# Side-chain swaps in a minibinder against a staphylococcal DUF4888 protein

The target, a DUF4888 domain-containing protein from Staphylococcus: MNKKMLSKVLVASALVLTTLGSGVHSSYLGLDTHKVVKTAKAEENLSKNDVWKGIRSSLTLSNIINGNGYENIKVSYLDKKGQLIQFASTANHDTFPDESKNYSKLTQIEIEKTNIPSEDFNTRLNANKTWNTFTQKLKDAGLLKNGQKVTIQATNTTTSTTNSITGRVGETLNDKNADPLVKRFINKITIE

The starting binder, 63 residues long: SEPEELSPESQELFDDFKRRIDRFERRVKGGGSEQDKQNLEQMKKNYDEYRKMELEAERRAAQ

The predicted pose of the binder on its target:
């Protein structure tokens, strides 16, 4: 989908410029009108593919996943009306048909893994580093905002043992008492 | 074909990702399915794409 999304914005900008005429009046009137009109632009630019790419890259670079077809990822987010939207695919899936939603807030990522490589089976991740890397990359993708709470959870279903780390986006997490996250057990990430 | 350098922290993340791709490639060559071959190709594309995104992000932050 290589449509001219920016061209649509430019056309609207050109209409405003032509109508107002004067640089002084048009600049400052556009500033106030621009602030009011601009409230929805950033949210309208996040397609399902933007969300998916941001999630996959963040999970991969933080080493939570490897990015292959044995890693099933389920994404939950709220639209601008507060309705829960969910979609899922394997971590090697590239693109969805571009059916843009009114993305508002990511709420949950669930991970199920099969066919765990032997070299990953006992891999333990530094919890602070994993959390800091993941949330920074996800924030860079536009999917998190400062102040949100993010919990990364690892659950051993055989022992019913859960380990987690929680922090607030925008603050470097350095919990000296944090236990490592066992990579193959990381199964849920919650955003509040 | 990447003349720009990533920060040391980012380079470490991408070196680690490349090592994971290399391990998966050895598994695929040792008896992978057609799906495994497609997964490997996608992982390689992801590496290039994510690295490009990171270089652009680091360039923007330096301005």
């Amino acid at each position: 989908m290589n449509k001219k999304m920016l061209s649509k914005v430019l056309v609207a900008s050109a209409l405003v410029l032509t109508t107002l005429g004067s640089g002084v009046h048009s600049s400052y009137l556009g500033l106030d009108t621009h602030k009011v009109v601009k409230t929805a632009k950033a949210e309208e630019n996040l397609s399902k593919n933007d969300v998916w790419k941001g999630i996959r890259s963040s999970l991969t670079l933080s080493n939570i996943i490897n990015g292959n077809g044995y890693e099933n990822i389920k994404v939950s987010y709220l639209d601008k009306k507060g309705q829960l939207i969910q979609f899922a695919s394997t971590a090697n899936h590239d693109t969805f048909p571009d059916e843009s939603k009114n993305y508002s807030k990511l709420t949950q990522i669930e991970i199920e893994k099969t066919n765990i490589p032997s070299e990953d089976f006992n891999t333990r991740l530094n919890a602070n580093k994993t959390w800091n890397t993941f949330t920074q990359k996800l924030k860079d993708a536009g999917l998190l905002k400062n102040g949100q709470k993010v919990t990364i959870q690892a659950t051993n279903t055989t022992t019913s043992t859960t380990n987690s780390i929680t922090g607030r986006v925008g603050e470097t997490l350095n919990d000296k008492n944090a236990d490592p996250l066992v990579k193959r057990f990381i199964n849920k990430i919650t955003i509040e | 074909s990447e003349p720009e350098e990533l920060s040391p922290e980012s380079q470490e993340l991408f070196d680690d990702f490349k090592r994971r791709i290399d391990r998966f490639e050895r598994r695929v060559k040792g008896g992978g399915s057609e799906q495994d071959k497609q997964n490997l190709e996608q992982m390689k594309k992801n590496y290039d794409e994510y690295r490009k995104m990171e270089l652009e992000a680091e360039r923007r932050a330096a301005q």

The site combines helical target residues, including K53, R56, T60, L61, K129, T133 and K137, with loops carrying N63, I65 to Y70, N92 and D94. The binder meets it with two helices. All structures and effects on binding described here come from computer prediction, with none measured in a laboratory.

Each round makes one swap in the current lead, the best design so far, and is judged against it.

## Round 1: R20->W

Does R20->W help or hurt? It hurts predicted binding severely. On the binder's first helix, R20 hydrogen-bonds to the backbone of target T60 and I65, and to N63 and N66. With tryptophan, the binder cannot be placed reliably. A bulky, rigid ring probably cannot reproduce the bonds made by arginine's branched tip.

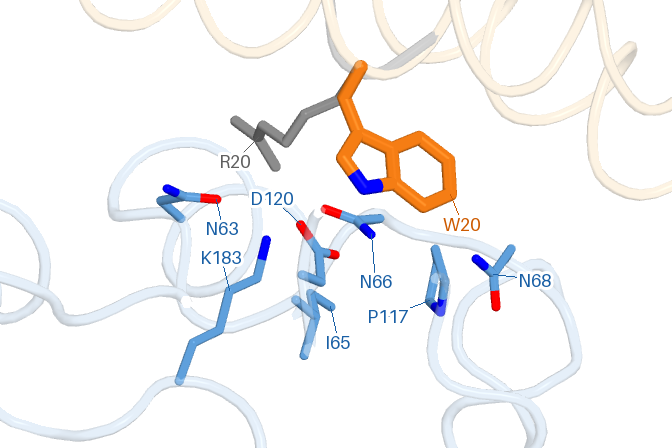
R20->W overlaid on the earlier pose near target N63, I65, N66 and K183, with the old side chain gray, the new one orange and target residues blue. Each close-up shows one of several predicted models, with close polar atoms joined by dashes; the text follows the consensus of the predictions, so the two can differ.

## Round 2: D16->Y

Suppose D16->Y were introduced. What would happen to binding? It would probably weaken sharply. Binder D16, a turn from R20, only grazes target N63, yet tyrosine leaves no dependable binding pose. So light a contact does not explain the loss, though the ring may crowd this region. The starting design remains the current lead.

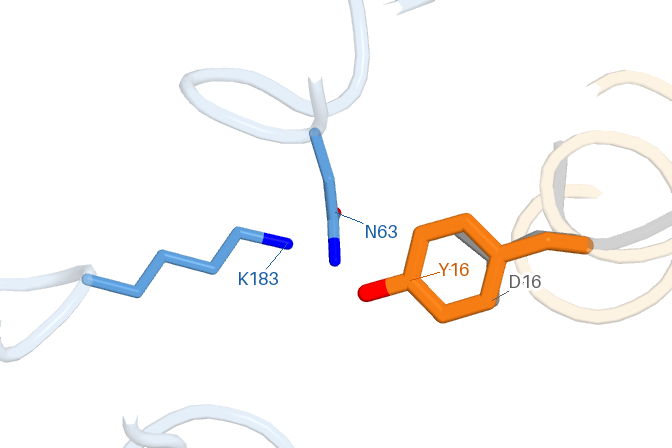
D16->Y overlaid on the earlier pose, with target N63 and K183.

## Round 3: R20->Q

If we introduce R20->Q, should we expect improvement? No, expect a steep decline. The binder moves, and arginine's hydrogen bonds give way to faint contact with target N63, N66, D120 and K183. Glutamine is polar but shorter, with fewer hydrogen-bond donors. Together with tryptophan, it suggests that this position needs arginine's reach and bonding pattern, despite the positive target K183 nearby.

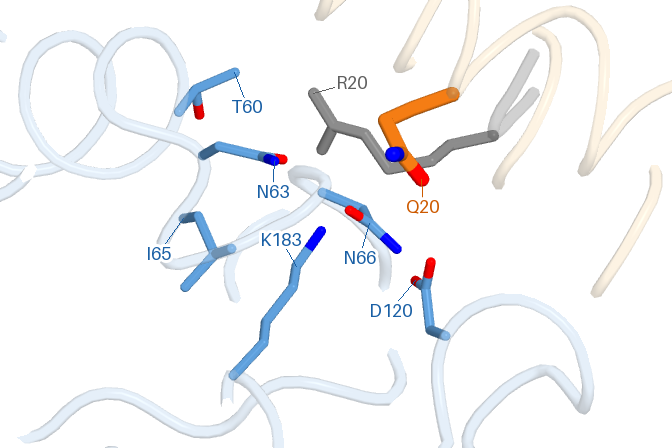
R20->Q with target T60, N63, I65, N66, D120 and K183.

## Round 4: L13->F

Would the binder bind better or worse after L13->F? Far worse, according to the prediction. Leucine, on the first helix, rests against target T133. Phenylalanine instead lies against L61 and N63, with the binder docked differently. The larger ring may not fit where leucine sits.

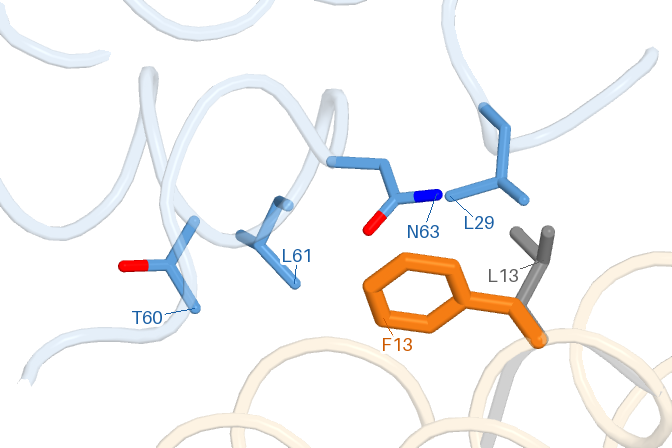
L13->F, with the old binder overlaid on the new pose, near target L29, T60, L61 and N63.

## Round 5: L13->E

Does L13->E help or hurt? It is predicted to hurt. Glutamate keeps contact with target T133 and adds packing and a salt bridge with K137, while the binder slides. A new ion pair is thus no guarantee of a gain. Both replacements suggest that a moderately sized hydrophobic side chain suits this spot, so L13 stays.

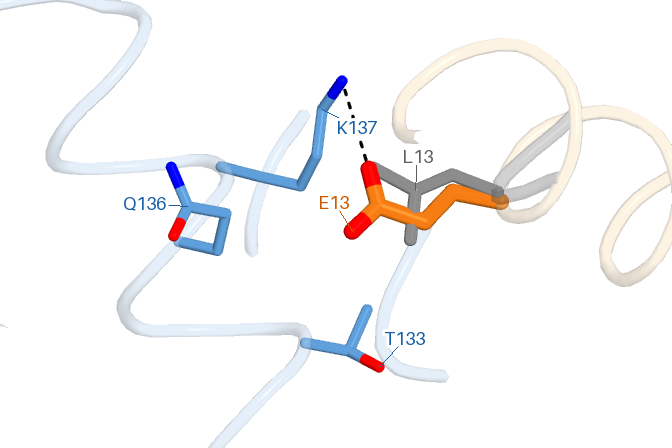
L13->E, with the old binder overlaid on the new pose, near target T133, Q136 and K137.

## Round 6: M53->E

What would M53->E do to binding? It would likely improve it. Binder position 53, on the second helix, makes no lasting contact with the target as either residue, although the binder resettles. The contacts do not explain the gain; added negative charge may suit a site rich in lysine and arginine. This design becomes the current lead.

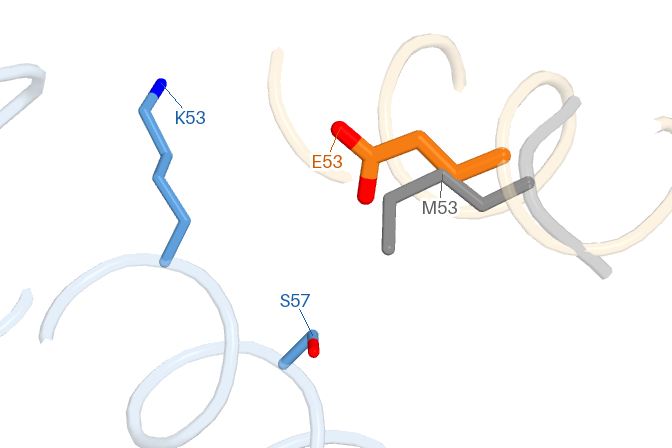
Binder M53->E with target K53 and S57.

## Round 7: F17->N

Should we expect F17->N to improve the binder? No, expect a decline. Phenylalanine, on the first helix, presses against target T60, whereas the small, polar asparagine only brushes T60 and L61. As the binder moves, its D16 gains a salt bridge with target K129, but its R20 loses the bond to the I65 backbone. The ring plausibly provides hydrophobic packing and helps hold R20 in position.

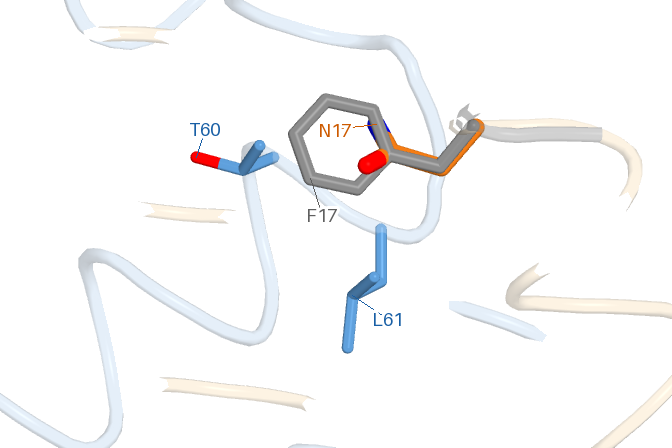
F17->N, with the old binder overlaid on the new pose, near target T60 and L61.

## Round 8: Q35->R

Is binding better or worse after Q35->R? Better, the prediction says. On the second helix, glutamine hardly reaches target G69. Arginine hydrogen-bonds to the G69 backbone and lies against Y70. Its length and flat, donor-rich tip seem well suited to a loop offering both backbone and an aromatic ring. The current lead now carries M53->E and Q35->R.

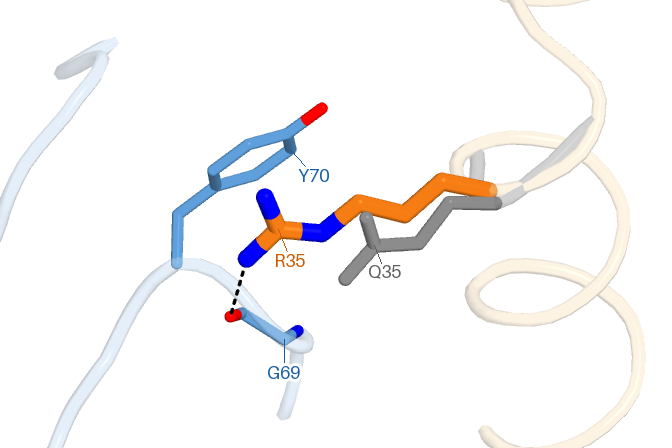
Q35->R, with the old binder overlaid on the new pose, near target G69 and Y70.

## Round 9: R27->D

Does R27->D help or hurt? It hurts modelled binding. Arginine, late in the first helix, skims target N115 and P117. Aspartate instead puts negative charge near target E119, and the binder moves, bringing its M43 against target N66. Repulsion may contribute, as may losing arginine's long, positive side chain.

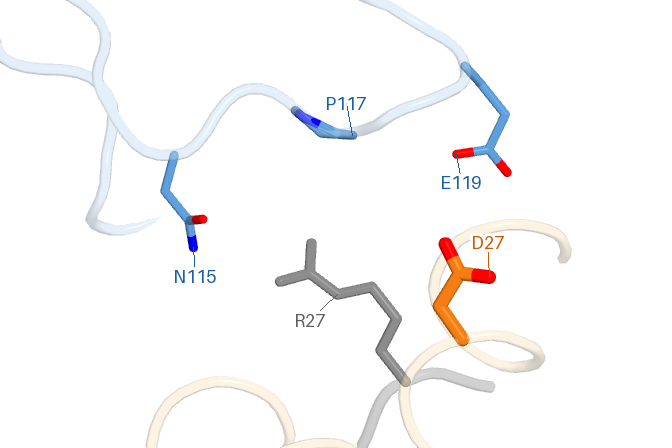
R27->D with target N115, P117 and E119.

## Round 10: S10->L

Suppose we make S10->L. What happens to binding? Probably little change. Serine and leucine at this first-helix position both make only glancing contact with target K137, so the added hydrophobic surface seems to go unused. Elsewhere, binder Q42 loses its packing against target D94. The swap is not kept.

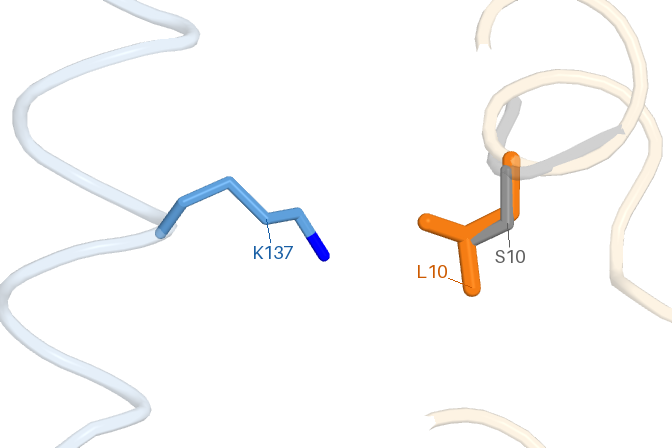
S10->L, with the old binder overlaid on the new pose, near target K137.

## Round 11: F17->Y

If we introduce F17->Y, should the binder improve? No, a decline is expected. Tyrosine still sits against target T60, but the binder is displaced: its M43 meets target N66 and its Q42 comes away from D94. The extra hydroxyl may be hard to accommodate. With asparagine also falling short, this position appears to prefer a wholly nonpolar ring.

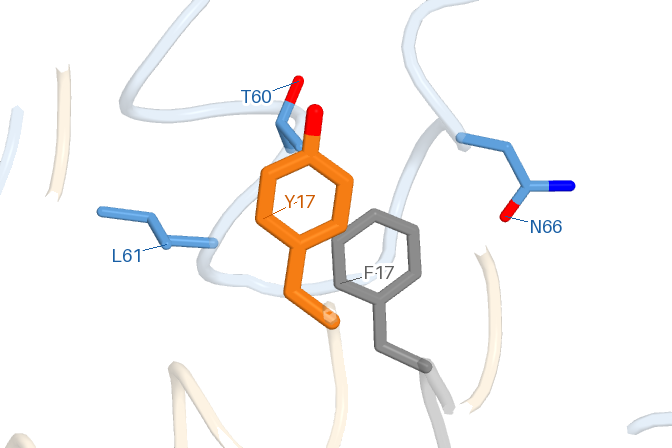
F17->Y with target T60, L61 and N66.

## Round 12: S33->T

Would binding be better or worse after S33->T? Neither, it is predicted to be similar. In the binder's loop, both residues just brush target Y70, so the extra methyl group apparently adds little. Binder Q42 again loses its packing against target D94. The current lead stands.

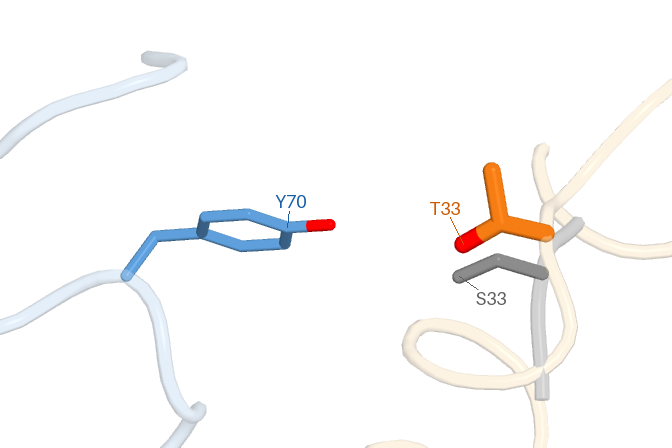
S33->T with target Y70.

## Round 13: R23->N

Does R23->N help or hurt? Neither, by prediction. Arginine, on the first helix, leans on target E119, which the shorter asparagine scarcely reaches. The binder adjusts, and its R27 settles against target P117, perhaps compensating. R23 is retained.

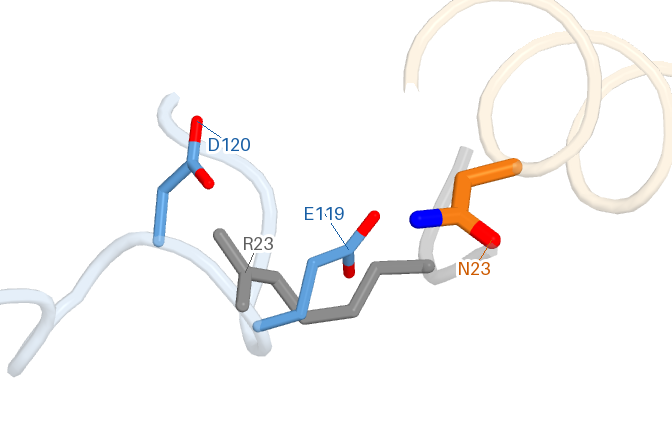
R23->N with target E119 and D120.

## Round 14: Y50->H

What would happen to binding with Y50->H? Probably little change. Tyrosine, on the second helix, hydrogen-bonds to target R56 and lies against R56, S57 and T60. The smaller histidine keeps the hydrogen bond and the S57 packing. In the adjusted pose, binder N46 gains packing against target R56 and a bond to the N92 backbone, while binder R35 loses its packing against Y70. These changes may cancel out, and Y50 stays.

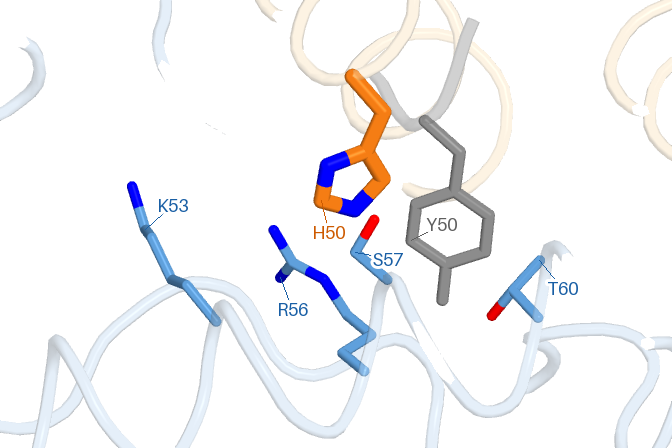
Y50->H with target K53, R56, S57 and T60.

## Round 15: R27->Q

Should we expect a gain from R27->Q? No, expect a decline. Arginine's light contact with target N115 and P117 gives way to a faint touch on E119, and the binder docks differently. Glutamine is neutral, so repulsion alone cannot account for both losses at this position. Arginine's length or positive charge probably matters more than its sparse contacts suggest.

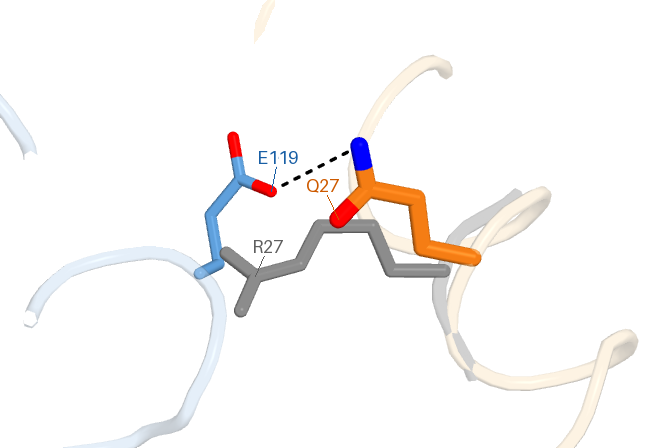
R27->Q, with the old binder overlaid on the new pose, near target E119.

## Round 16: K52->S

Would the binder bind better or worse after K52->S? Neither, predicted binding is about the same. This second-helix position has no persistent target contact before or after, which may explain its tolerance. The binder moves, bringing its R27 against target P117, but the swap is not carried forward.

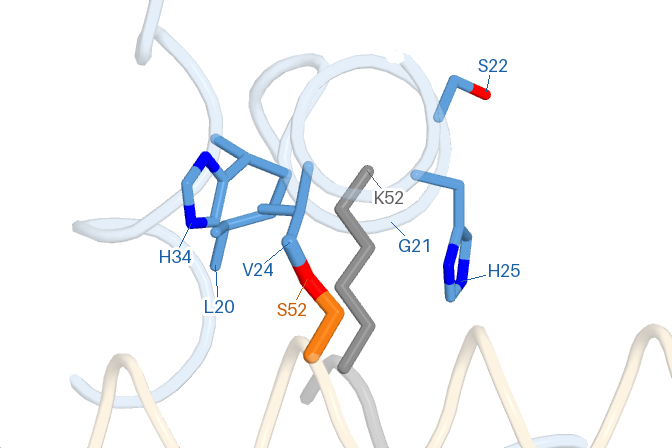
K52->S with target L20, G21, S22, V24, H25 and H34.

## The resulting design

The best design overall is the round 8 binder, carrying M53->E and Q35->R. It is predicted to bind far better than the start, and its interface is modelled with confidence.

Its sequence: SEPEELSPESQELFDDFKRRIDRFERRVKGGGSERDKQNLEQMKKNYDEYRKEELEAERRAAQ

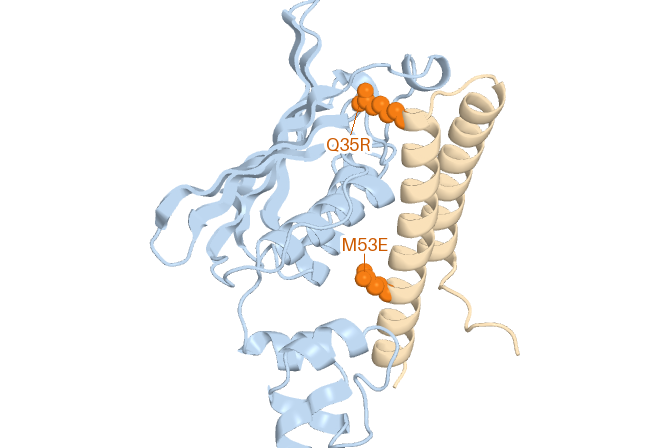
The final complex, with the target pale blue, the binder pale orange and the side chains changed from the start as orange spheres.

## What this target wants

On the binder's first helix, the predictions favor arginine at 20, bonding to target N63 and the T60 and I65 backbone. They also favor nonpolar packing beside it, with leucine at 13 against T133 and phenylalanine at 17 against T60. Arginine is preferred at 27, near target P117 and E119.

On the second helix, they favor arginine at 35, against target G69 and Y70, and glutamate at 53, for reasons that remain uncertain. At 50, either tyrosine or histidine can hydrogen-bond to target R56. Binder positions 10, 23, 33 and 52 tolerate the swaps tried, without predicted gain.

Other modelled contacts go untested. Binder E12, E49 and E54 form salt bridges with target K129, K53 and R56, and K137, respectively. Binder F14 and F24 supply aromatic packing, while D36, N39 and N46 supply hydrogen bonds.

The predictions argue against large rings at binder positions 13, 16 and 20, glutamate at 13, polar groups at 17, and shorter replacements for the arginines at 20 and 27.